# Nanobody design against an SCP2 domain-containing protein

A site that mixes exposed methionine and phenylalanine with polar and acidic groups poses a double problem: a binder has to cover the greasy side chains while replacing the hydrogen bonds that their neighbours made with water. The target here, an SCP2 domain-containing protein from Alphaproteobacteria, offered such a surface across helices, strands and loops.

Target sequence (possibly a single domain of the protein): MEALAEKIKTKVAETGFDNSVKLNCGSDGVITINGSSVSTQDGPADCTISLSKDDLESMIAGELSPTAAFMQGKLKVEGDMSVAMQLSQIL

Starting nanobody (VHH): EVQLVESGGGLVQPGGSLTLSCAASGFTISNRIMAWYRQAPGKKRELVAGIISRRDIYYMDSVKGRFTISRDNAKNSVYLQMNSLRAEDTAVYYCATLIPSPSNSRRRIYEILWGQGTLVTVSS

Folding the sequences together gives this model.
């Protein structure tokens, strides 16, 4: 999870992000994004996206389209969907 | 009541073109993910194309370069332009979006809203 958090931190820093999102990979851990801050500590967020660690890795690698992931049910979104879509465009 | 209504399906020869339309009612499509799926007889429903924005568009590999998804927010509609049609494109085409689940107002969990489908037959 820490390696993924570093990759996400790089992408967020390049583009900027104004909201908070929690990426919940279940037993593999969480990644909390708050503005430009990225950590592996659980915390509050405007939106929680639940997905497998493998799908998260594939999205970051550019191998899984965010649009496909949303529509194929690979992502469970709780909270503000607009925040989830903004993050997906950064990744 | 929220719903999606597809139209524009029909019989077309290989190499031909069709434009599918999907009209939304009961909600606005602005800033929503909109998608087209298809289901051929005996096959699973598969994602064909999706659009979040002009810059975030997905196509399945077999339709890239032949199909174009677009939206018209003023008409509350999404379209699928299908060119260079092949026999394997024969299917019922469904419009879809994600809507908030009515059963969980405290956590905004999302589920798929489906249209009724429109049949496209590609045959000589």
């Amino acid at each position: 999870m820490e390696a993924l958090a570093e990759k996400i931190k790089t992408k967020v820093a390049e583009t900027g992000f104004d909201n908070s999102v929690k990426l919940n990979c279940g037993s593999d851990g969480v990644i909390t994004i708050n503005g430009s801050s990225v950590s592996t500590q659980d915390g509050p967020a405007d939106c929680t996206i639940s997905l497998s660690k493998d799908d998260l890795e594939s999205m970051i690698a550019g191998e899984l389209s965010p649009t496909a992931a949303f529509m194929q049910g690979k992502l469970k979104v709780e909270g503000d969907m607009s925040v989830a879509m903004q993050l997906s465009q950064i990744l | 009541e929220v719903q999606l209504v597809e139209s524009g399906g029909g019989l077309v020869q290989p190499g031909g073109s069709l434009t599918l339309s999907c009209a939304a009612s009961g909600f606005t499509i602005s800033n929503r993910i909109m998608a087209w799926y298809r289901q051929a007889p005996g096959k699973k429903r598969e994602l064909v194309a999706g659009i979040i924005s002009r810059r975030d568009i997905y196509y399945m590999d077999s339709v890239k370069g032949r199909f174009t998804i677009s939206r018209d927010n003023a008409k509350n509609s999404v379209y699928l332009q299908m060119n260079s049609l092949r026999a394997e494109d024969t299917a019922v085409y469904y419009c879809a979006t994600l809507i908030p689940s009515p059963s969980n107002s405290r956590r905004r969990i999302y589920e798929i809203l489906w249209g009724q489908g429109t049949l496209v037959t590609v045959s000589s």

All structures and binding effects were model predictions, and experiments might show otherwise. Numbering ran sequentially along each chain, not by an antibody scheme. Every swap was in the binder, and each mutant was built from and compared with the best design so far.

## The CDR loops and the helical face

The first mutant changed I to L at position 52 in CDR2 and Y to F at position 110 in CDR3. The starting nanobody could not be placed reliably on the target, so none of its residues had known partners. The mutant ranked about the same and was not kept. L52 lay against target M85 and Q89, and F110 against target V77 and M81. Both swaps were conservative, which may explain the unchanged rank.

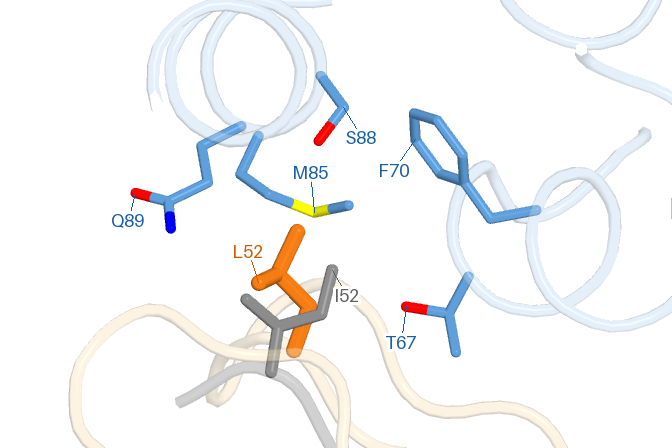
I to L at position 52, with the old side chain gray, the new one orange, and target residues including F70, M85 and Q89 blue. The close-ups each come from a single predicted structure, whose polar contacts are dashed; the description keeps to bonds found in a majority of the models.

Next came G to Y at position 50 in CDR2 and T to N at position 97 in CDR3. This pair was expected to hurt binding. No dependable pose emerged, although a ring might have been hard to fit where glycine had no side chain.

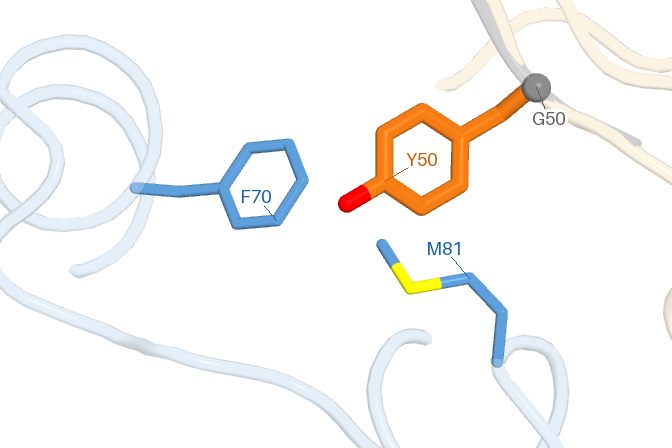
G to Y at position 50 near target F70 and M81, with the old binder laid onto the new pose.

Another mutant enlarged two isoleucines, with I to W at position 33 in CDR1 and I to W at position 109 in CDR3. It ranked lower than the start. Its placement stayed uncertain, so no contact explained the loss.

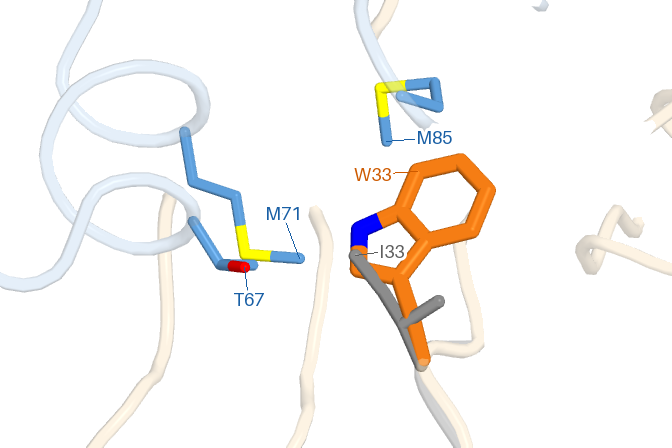
I to W at position 33 near target T67, M71 and M85, with the old binder laid onto the new pose.

I to T at position 33 was then paired with L to I at position 98 in CDR3. The result ranked lower, with no trustworthy contacts. Threonine offers less hydrophobic surface and isoleucine branches closer to the backbone than leucine, and either difference could have mattered.

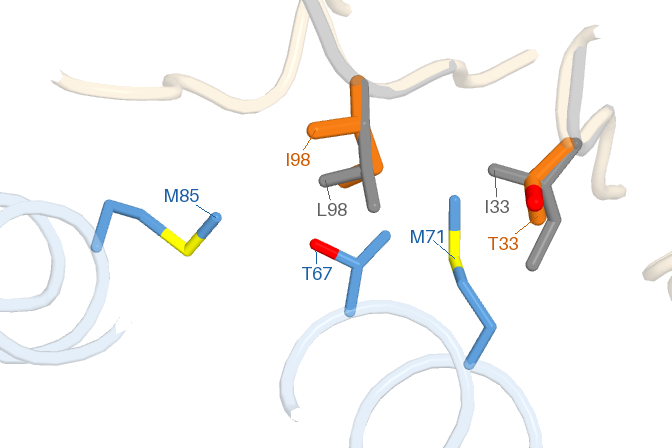
I to T at position 33 and L to I at position 98 near target T67, M71 and M85, with the old binder laid onto the new pose.

One mutant combined D to M at position 56 and Y to N at position 58, both in CDR2, with Y to V at position 110. Together these were expected to hurt. Losing two aromatic rings was a possible cause, but there was no reliable complex in which to check it.

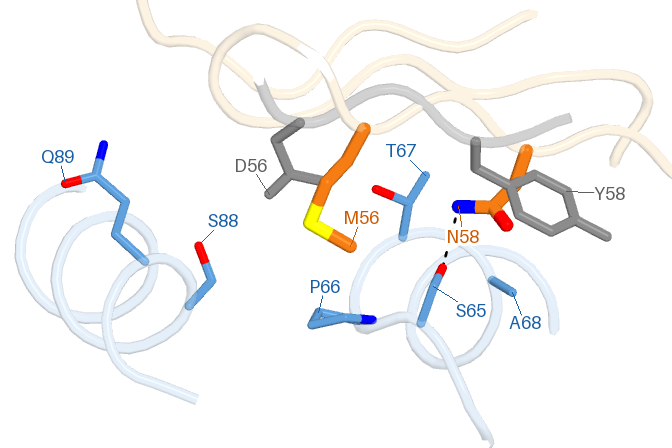
D to M at position 56 and Y to N at position 58 near target S65, P66, T67 and A68.

G to Y at position 50 returned, now with L to V at position 98. The mutant ranked below the start and found no clear position on the target. Both designs with Y50 had lost ground, which cast suspicion on the tyrosine without isolating it.

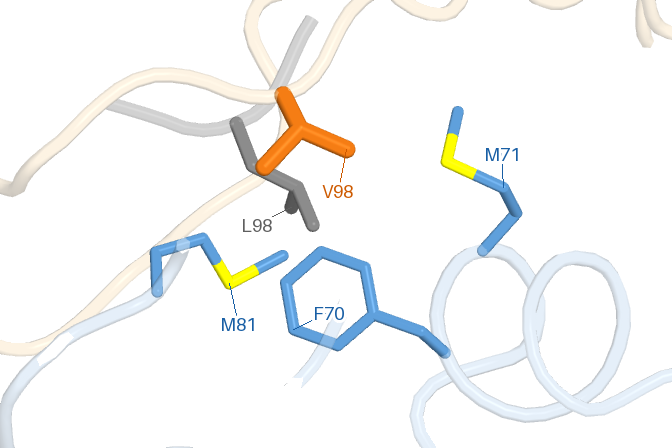
L to V at position 98 near target F70, M71 and M81.

The next mutant carried I to D at position 52, Y to D at position 58 and, in CDR3, R to K at position 108. It ranked lower. Two added carboxylates would be costly to bury without partners, though the pose was too doubtful to show whether that happened.

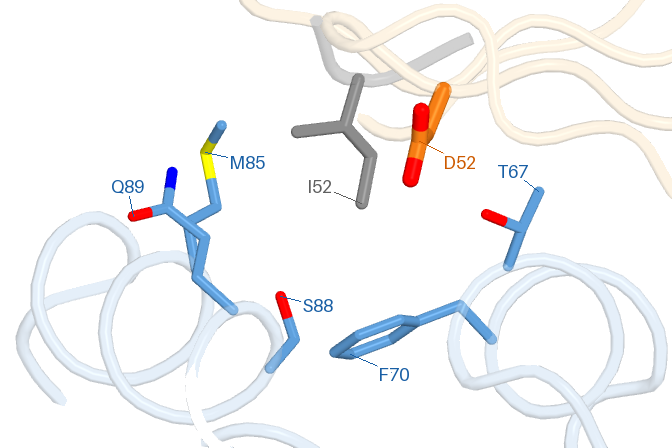
I to D at position 52 near target T67, M85, S88 and Q89.

A set of hydrophobic swaps followed: A to I at position 35 in CDR1, L to W at position 98 and Y to I at position 110. They were expected to hurt, and the start remained the best design so far. Crowding at positions 35 and 98 was conceivable, but no contacts could be assigned.

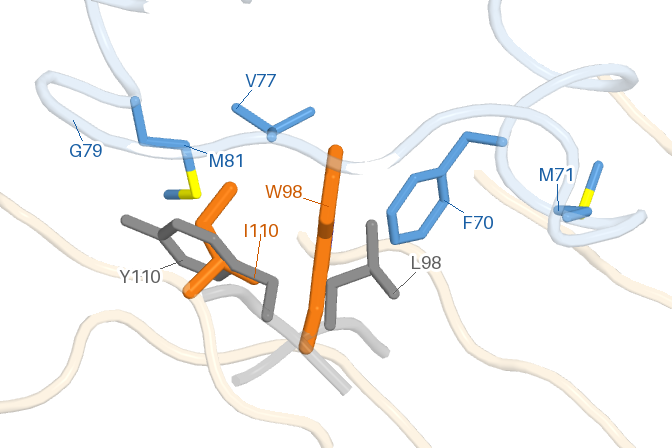
Y to I at position 110 and L to W at position 98 near target F70, M71, V77 and M81.

## Polar groups and exposed methionines

I to D at position 52 was next combined with R to Q at position 108, again replacing residues with no known partners. This mutant ranked far higher and became the best design so far. D52 formed a hydrogen bond to target Q89, while Q108 rested on target G79 and made a backbone-to-backbone hydrogen bond with it.

Such directional bonds plausibly helped fix both CDR2 and CDR3 in place. Neither swap could take the credit alone, and a backbone bond did not explain why glutamine should be preferred. D52 had also appeared in a lower-ranked mutant with D58 and K108, so it did not guarantee a gain.

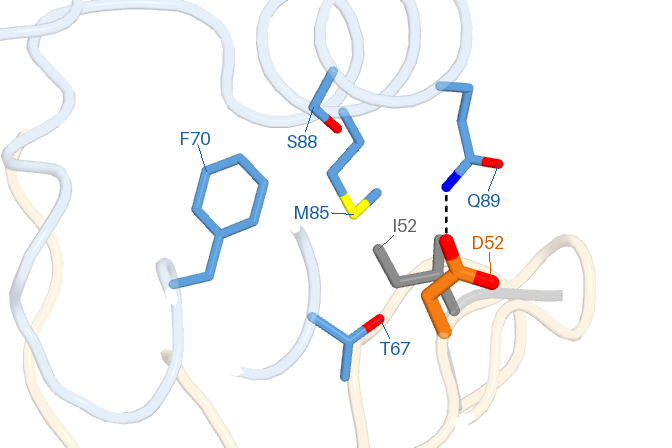
I to D at position 52 among target T67, F70, M85, S88 and Q89.

On this new background, CDR3 received R to P at position 106, I to T at position 109 and I to F at position 112. R106 had made no lasting contact, I109 had grazed target V77 and E78, and I112 had just reached target M71. The swaps were expected to help, and all were carried forward.

F112 now packed against target M71, whereas P106 still lacked a steady partner and T109 kept the same light touch. Aromatic rings pair well with methionine, making F112 a plausible but unproven source of the gain. Elsewhere, binder R107 gained a hydrogen bond to target T48 and lost its salt bridge to target E78. Binder Y58 stopped packing on target S65, as did binder L98 on target F70.

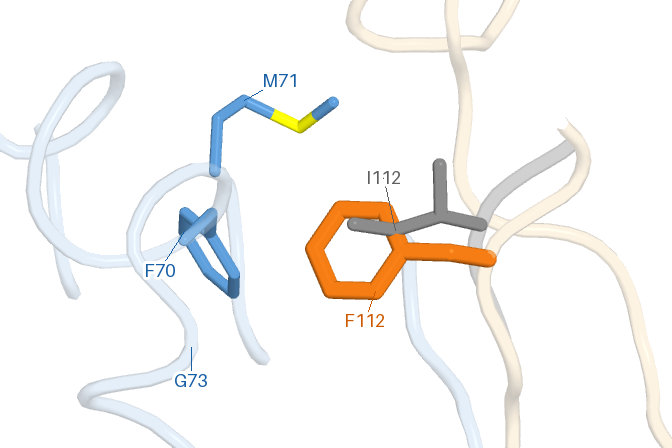
I to F at position 112 near target F70, M71 and G73.

Within CDR2, a mutant changed D to H at position 52, S to I at position 53 and D to M at position 56. D52 and D56 had hydrogen-bonded to target Q89 and T67 respectively, and S53 had brushed target M85. It ranked lower than the best design so far.

H52 leaned on target M85 and Q89 and bonded to target S88, while I53 skimmed target M85 and Q89. M56 covered target P66 and Q89, with a backbone hydrogen bond to target T67. The added packing apparently did not make up for losing the short aspartates, which may have better suited this polar part of the site.

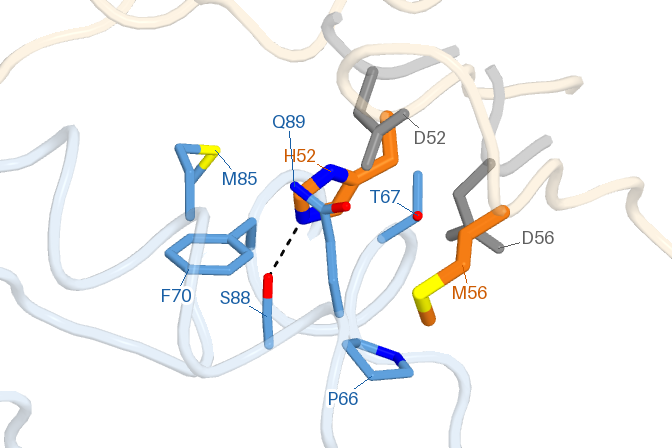
D to M at position 56 and D to H at position 52 near target P66, T67, M85, S88 and Q89.

## The strands and the helical rim

R to Y at position 54, D to Y at position 56 and R to L at position 107 were tried together. R54 had lightly touched target Q86 and Q89, and D56 had bonded to target T67. R107 had hydrogen-bonded to target T48 and the backbone of target A45 and D46, while lying against target C47 and E78. The mutant ranked far lower.

Y54 settled on target M85 and Q89, Y56 on target P66, and L107 on target E78 alone. A leucine side chain cannot donate hydrogen bonds, so losing the arginine network was a likely cause, perhaps compounded by the lost bond at position 56.

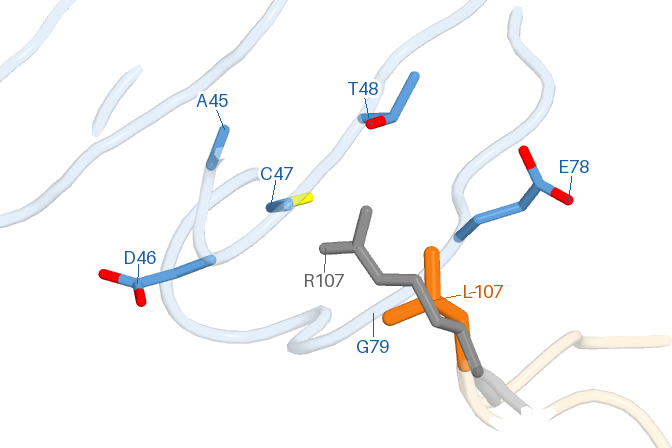
R to L at position 107 near target A45, D46, C47, T48 and E78.

Another mutant shortened three side chains: R to G at position 54, R to S at position 107 and Y to L at position 110. The arginines had the contacts just described, while Y110 had packed against target V77 and M81 and hydrogen-bonded to the backbone of target G79 and M81. These swaps were expected to hurt badly. The binder could no longer be placed reliably, possibly because serine lacked arginine's reach and leucine lacked tyrosine's ring and hydroxyl.

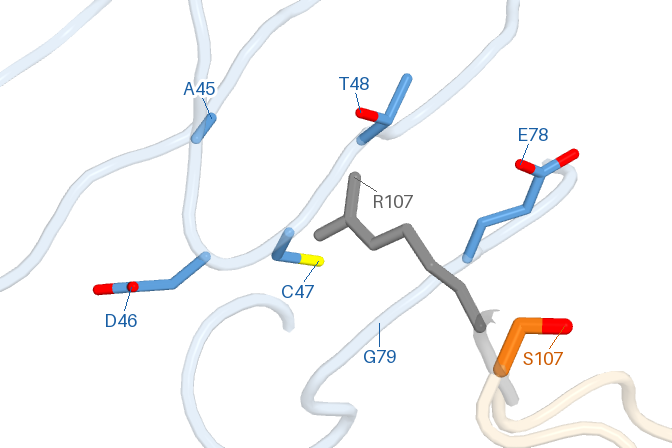
R to S at position 107 near target A45, D46, T48 and E78.

Then came N to P at position 31 in CDR1, R to L at position 54 and N to S at position 104 in CDR3. N31 had grazed target M85, R54 had grazed target Q86 and Q89, and N104 had no steady partner. The mutant ranked higher and became the best design so far.

P31 only brushed target M85, L54 only brushed target Q89, and S104 made no lasting contact, so these positions did not directly explain the gain. An effect on loop shape was possible. In this design, binder R107 again had its salt bridge to target E78.

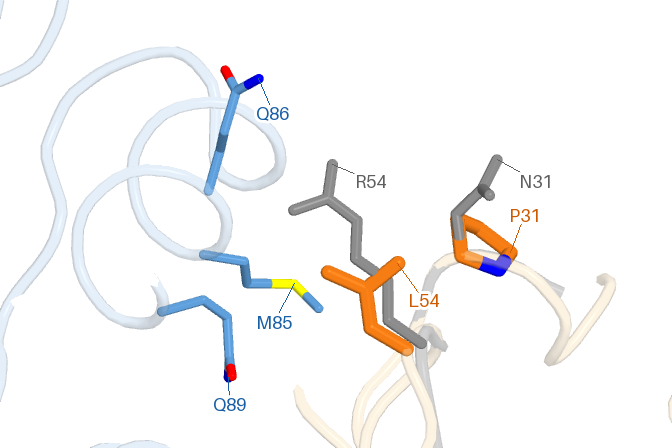
R to L at position 54 and N to P at position 31 near target M85, Q86 and Q89.

## Around target T67, M71 and G79

The following mutant carried Y to R at position 58 and, in CDR3, A to T at position 96 and T to R at position 109. Y58 had rested on target T67 and A68, A96 had just reached target M71, and T109 had skimmed target V77 and E78. It ranked far lower, and its pose became unreliable. Trading a flat ring for a flexible, charged side chain may have removed useful packing, though the other swaps could also have contributed.

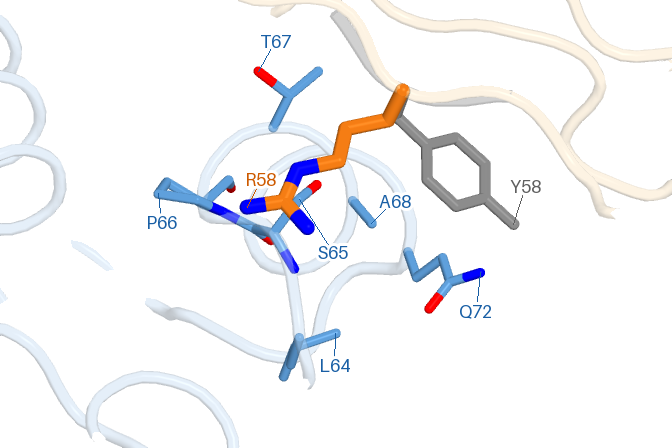
Y to R at position 58 near target S65, T67 and A68, with the mutant laid onto the earlier design's pose.

G to K at position 50, L to F at position 98 and R to M at position 107 formed another set. G50 had lightly touched target T67, L98 had packed against target M71, and R107 had held target A45, D46, T48 and E78. The combination was expected to hurt severely, and it gave no credible placement. Methionine could replace neither arginine's charge nor its hydrogen-bond donors, and the larger residues at 50 and 98 may have crowded the helix.

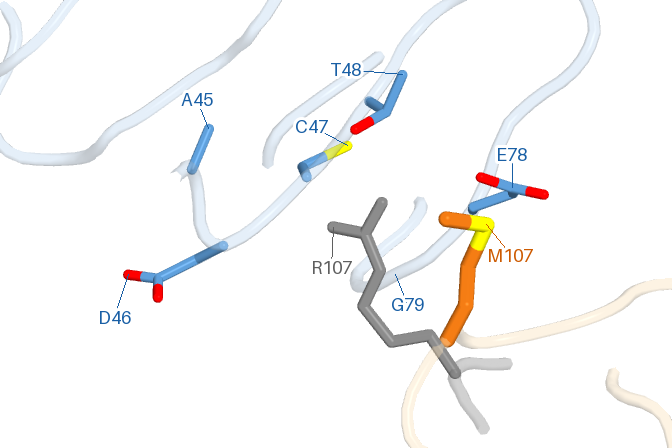
R to M at position 107 near target D46, T48 and E78, with the mutant laid onto the earlier design's pose.

Smaller side chains came with Y to N at position 58, L to V at position 98 and R to V at position 107. Y58 had covered target T67 and A68, L98 had met target M71, and R107 had made its hydrogen bonds and salt bridge. This mutant ranked far below the best design so far. Its contacts could not be determined, but it had probably weakened its hold on the helix and the strands at once.

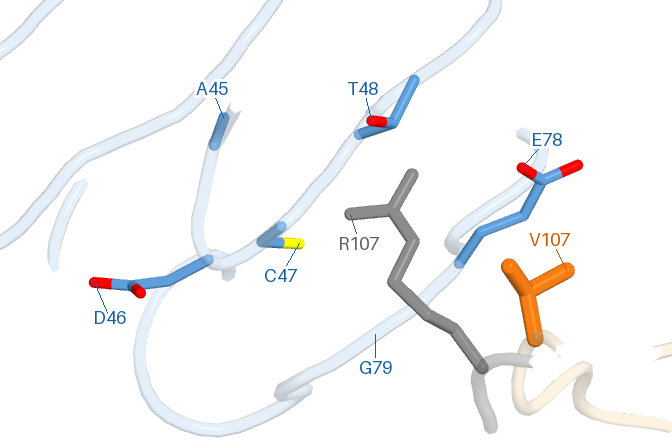
R to V at position 107 near target A45, D46, T48 and E78.

D to N at position 56 was paired with Q to K at position 108. D56 had hydrogen-bonded to target T67, and Q108 had lain against target G79, bonding backbone to backbone. The mutant ranked far lower and had no dependable pose. Both swaps made the binder more positive with little change in size, suggesting that charge or hydrogen-bonding pattern mattered at one or both positions.

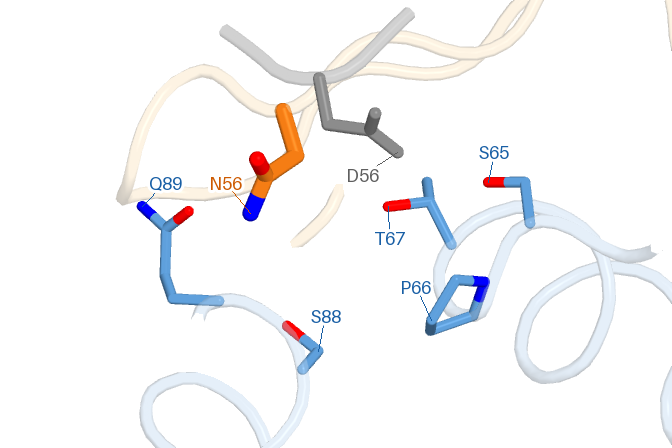
D to N at position 56 near target S65, P66, T67 and Q89.

## The whole interface

The best design overall combined three retained sets of swaps: D52 and Q108; P106, T109 and F112; and P31, L54 and S104. It ranked far higher than the start, and its interface was predicted with moderate confidence.

Final sequence: EVQLVESGGGLVQPGGSLTLSCAASGFTISPRIMAWYRQAPGKKRELVAGIDSLRDIYYMDSVKGRFTISRDNAKNSVYLQMNSLRAEDTAVYYCATLIPSPSSSPRQTYEFLWGQGTLVTVSS

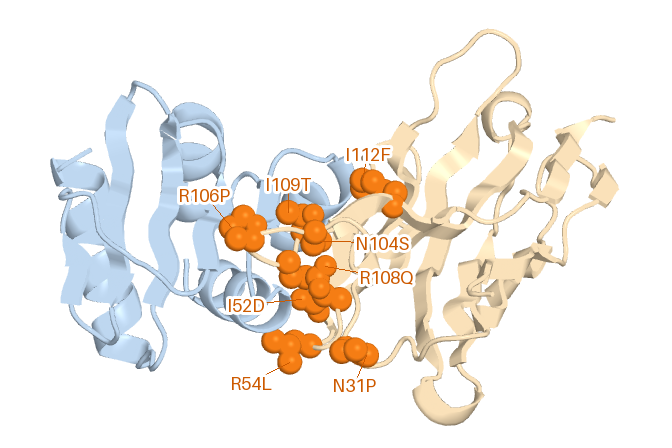
The final complex, with the target pale blue, the binder pale orange and side chains that differ from the start as orange spheres.

The predictions favored a hydrophobic cradle around target M71, built from binder I33, A35, L98, F112 and framework L47, with framework Y37 bonding to that methionine's backbone. Binder I33 also reached target F70 and M85, and the ring of binder Y58 covered target T67 and A68.

Around this core, they favored specific polar partners. In CDR2, short acidic side chains at 52 and 56 bonded to target Q89 and T67. In CDR3, arginine at 107 supplied reach, donors and charge for target A45, D46, T48 and E78, and neutral glutamine at 108 lay on target G79. Tyrosine at 110 both packed on target V77 and M81 and bonded to the target backbone.

The predictions disfavored mutants that replaced binder R107, D56 or Y58, put a large residue at 50, altered I33 or L98, or placed lysine at 108. Because swaps always came in groups, these cautions applied most firmly to the combinations tried. Mutants that traded CDR2 or CDR3 hydrogen bonds for extra hydrophobic packing ranked lower, while the gains on an established pose came from changing residues that had made little or no contact.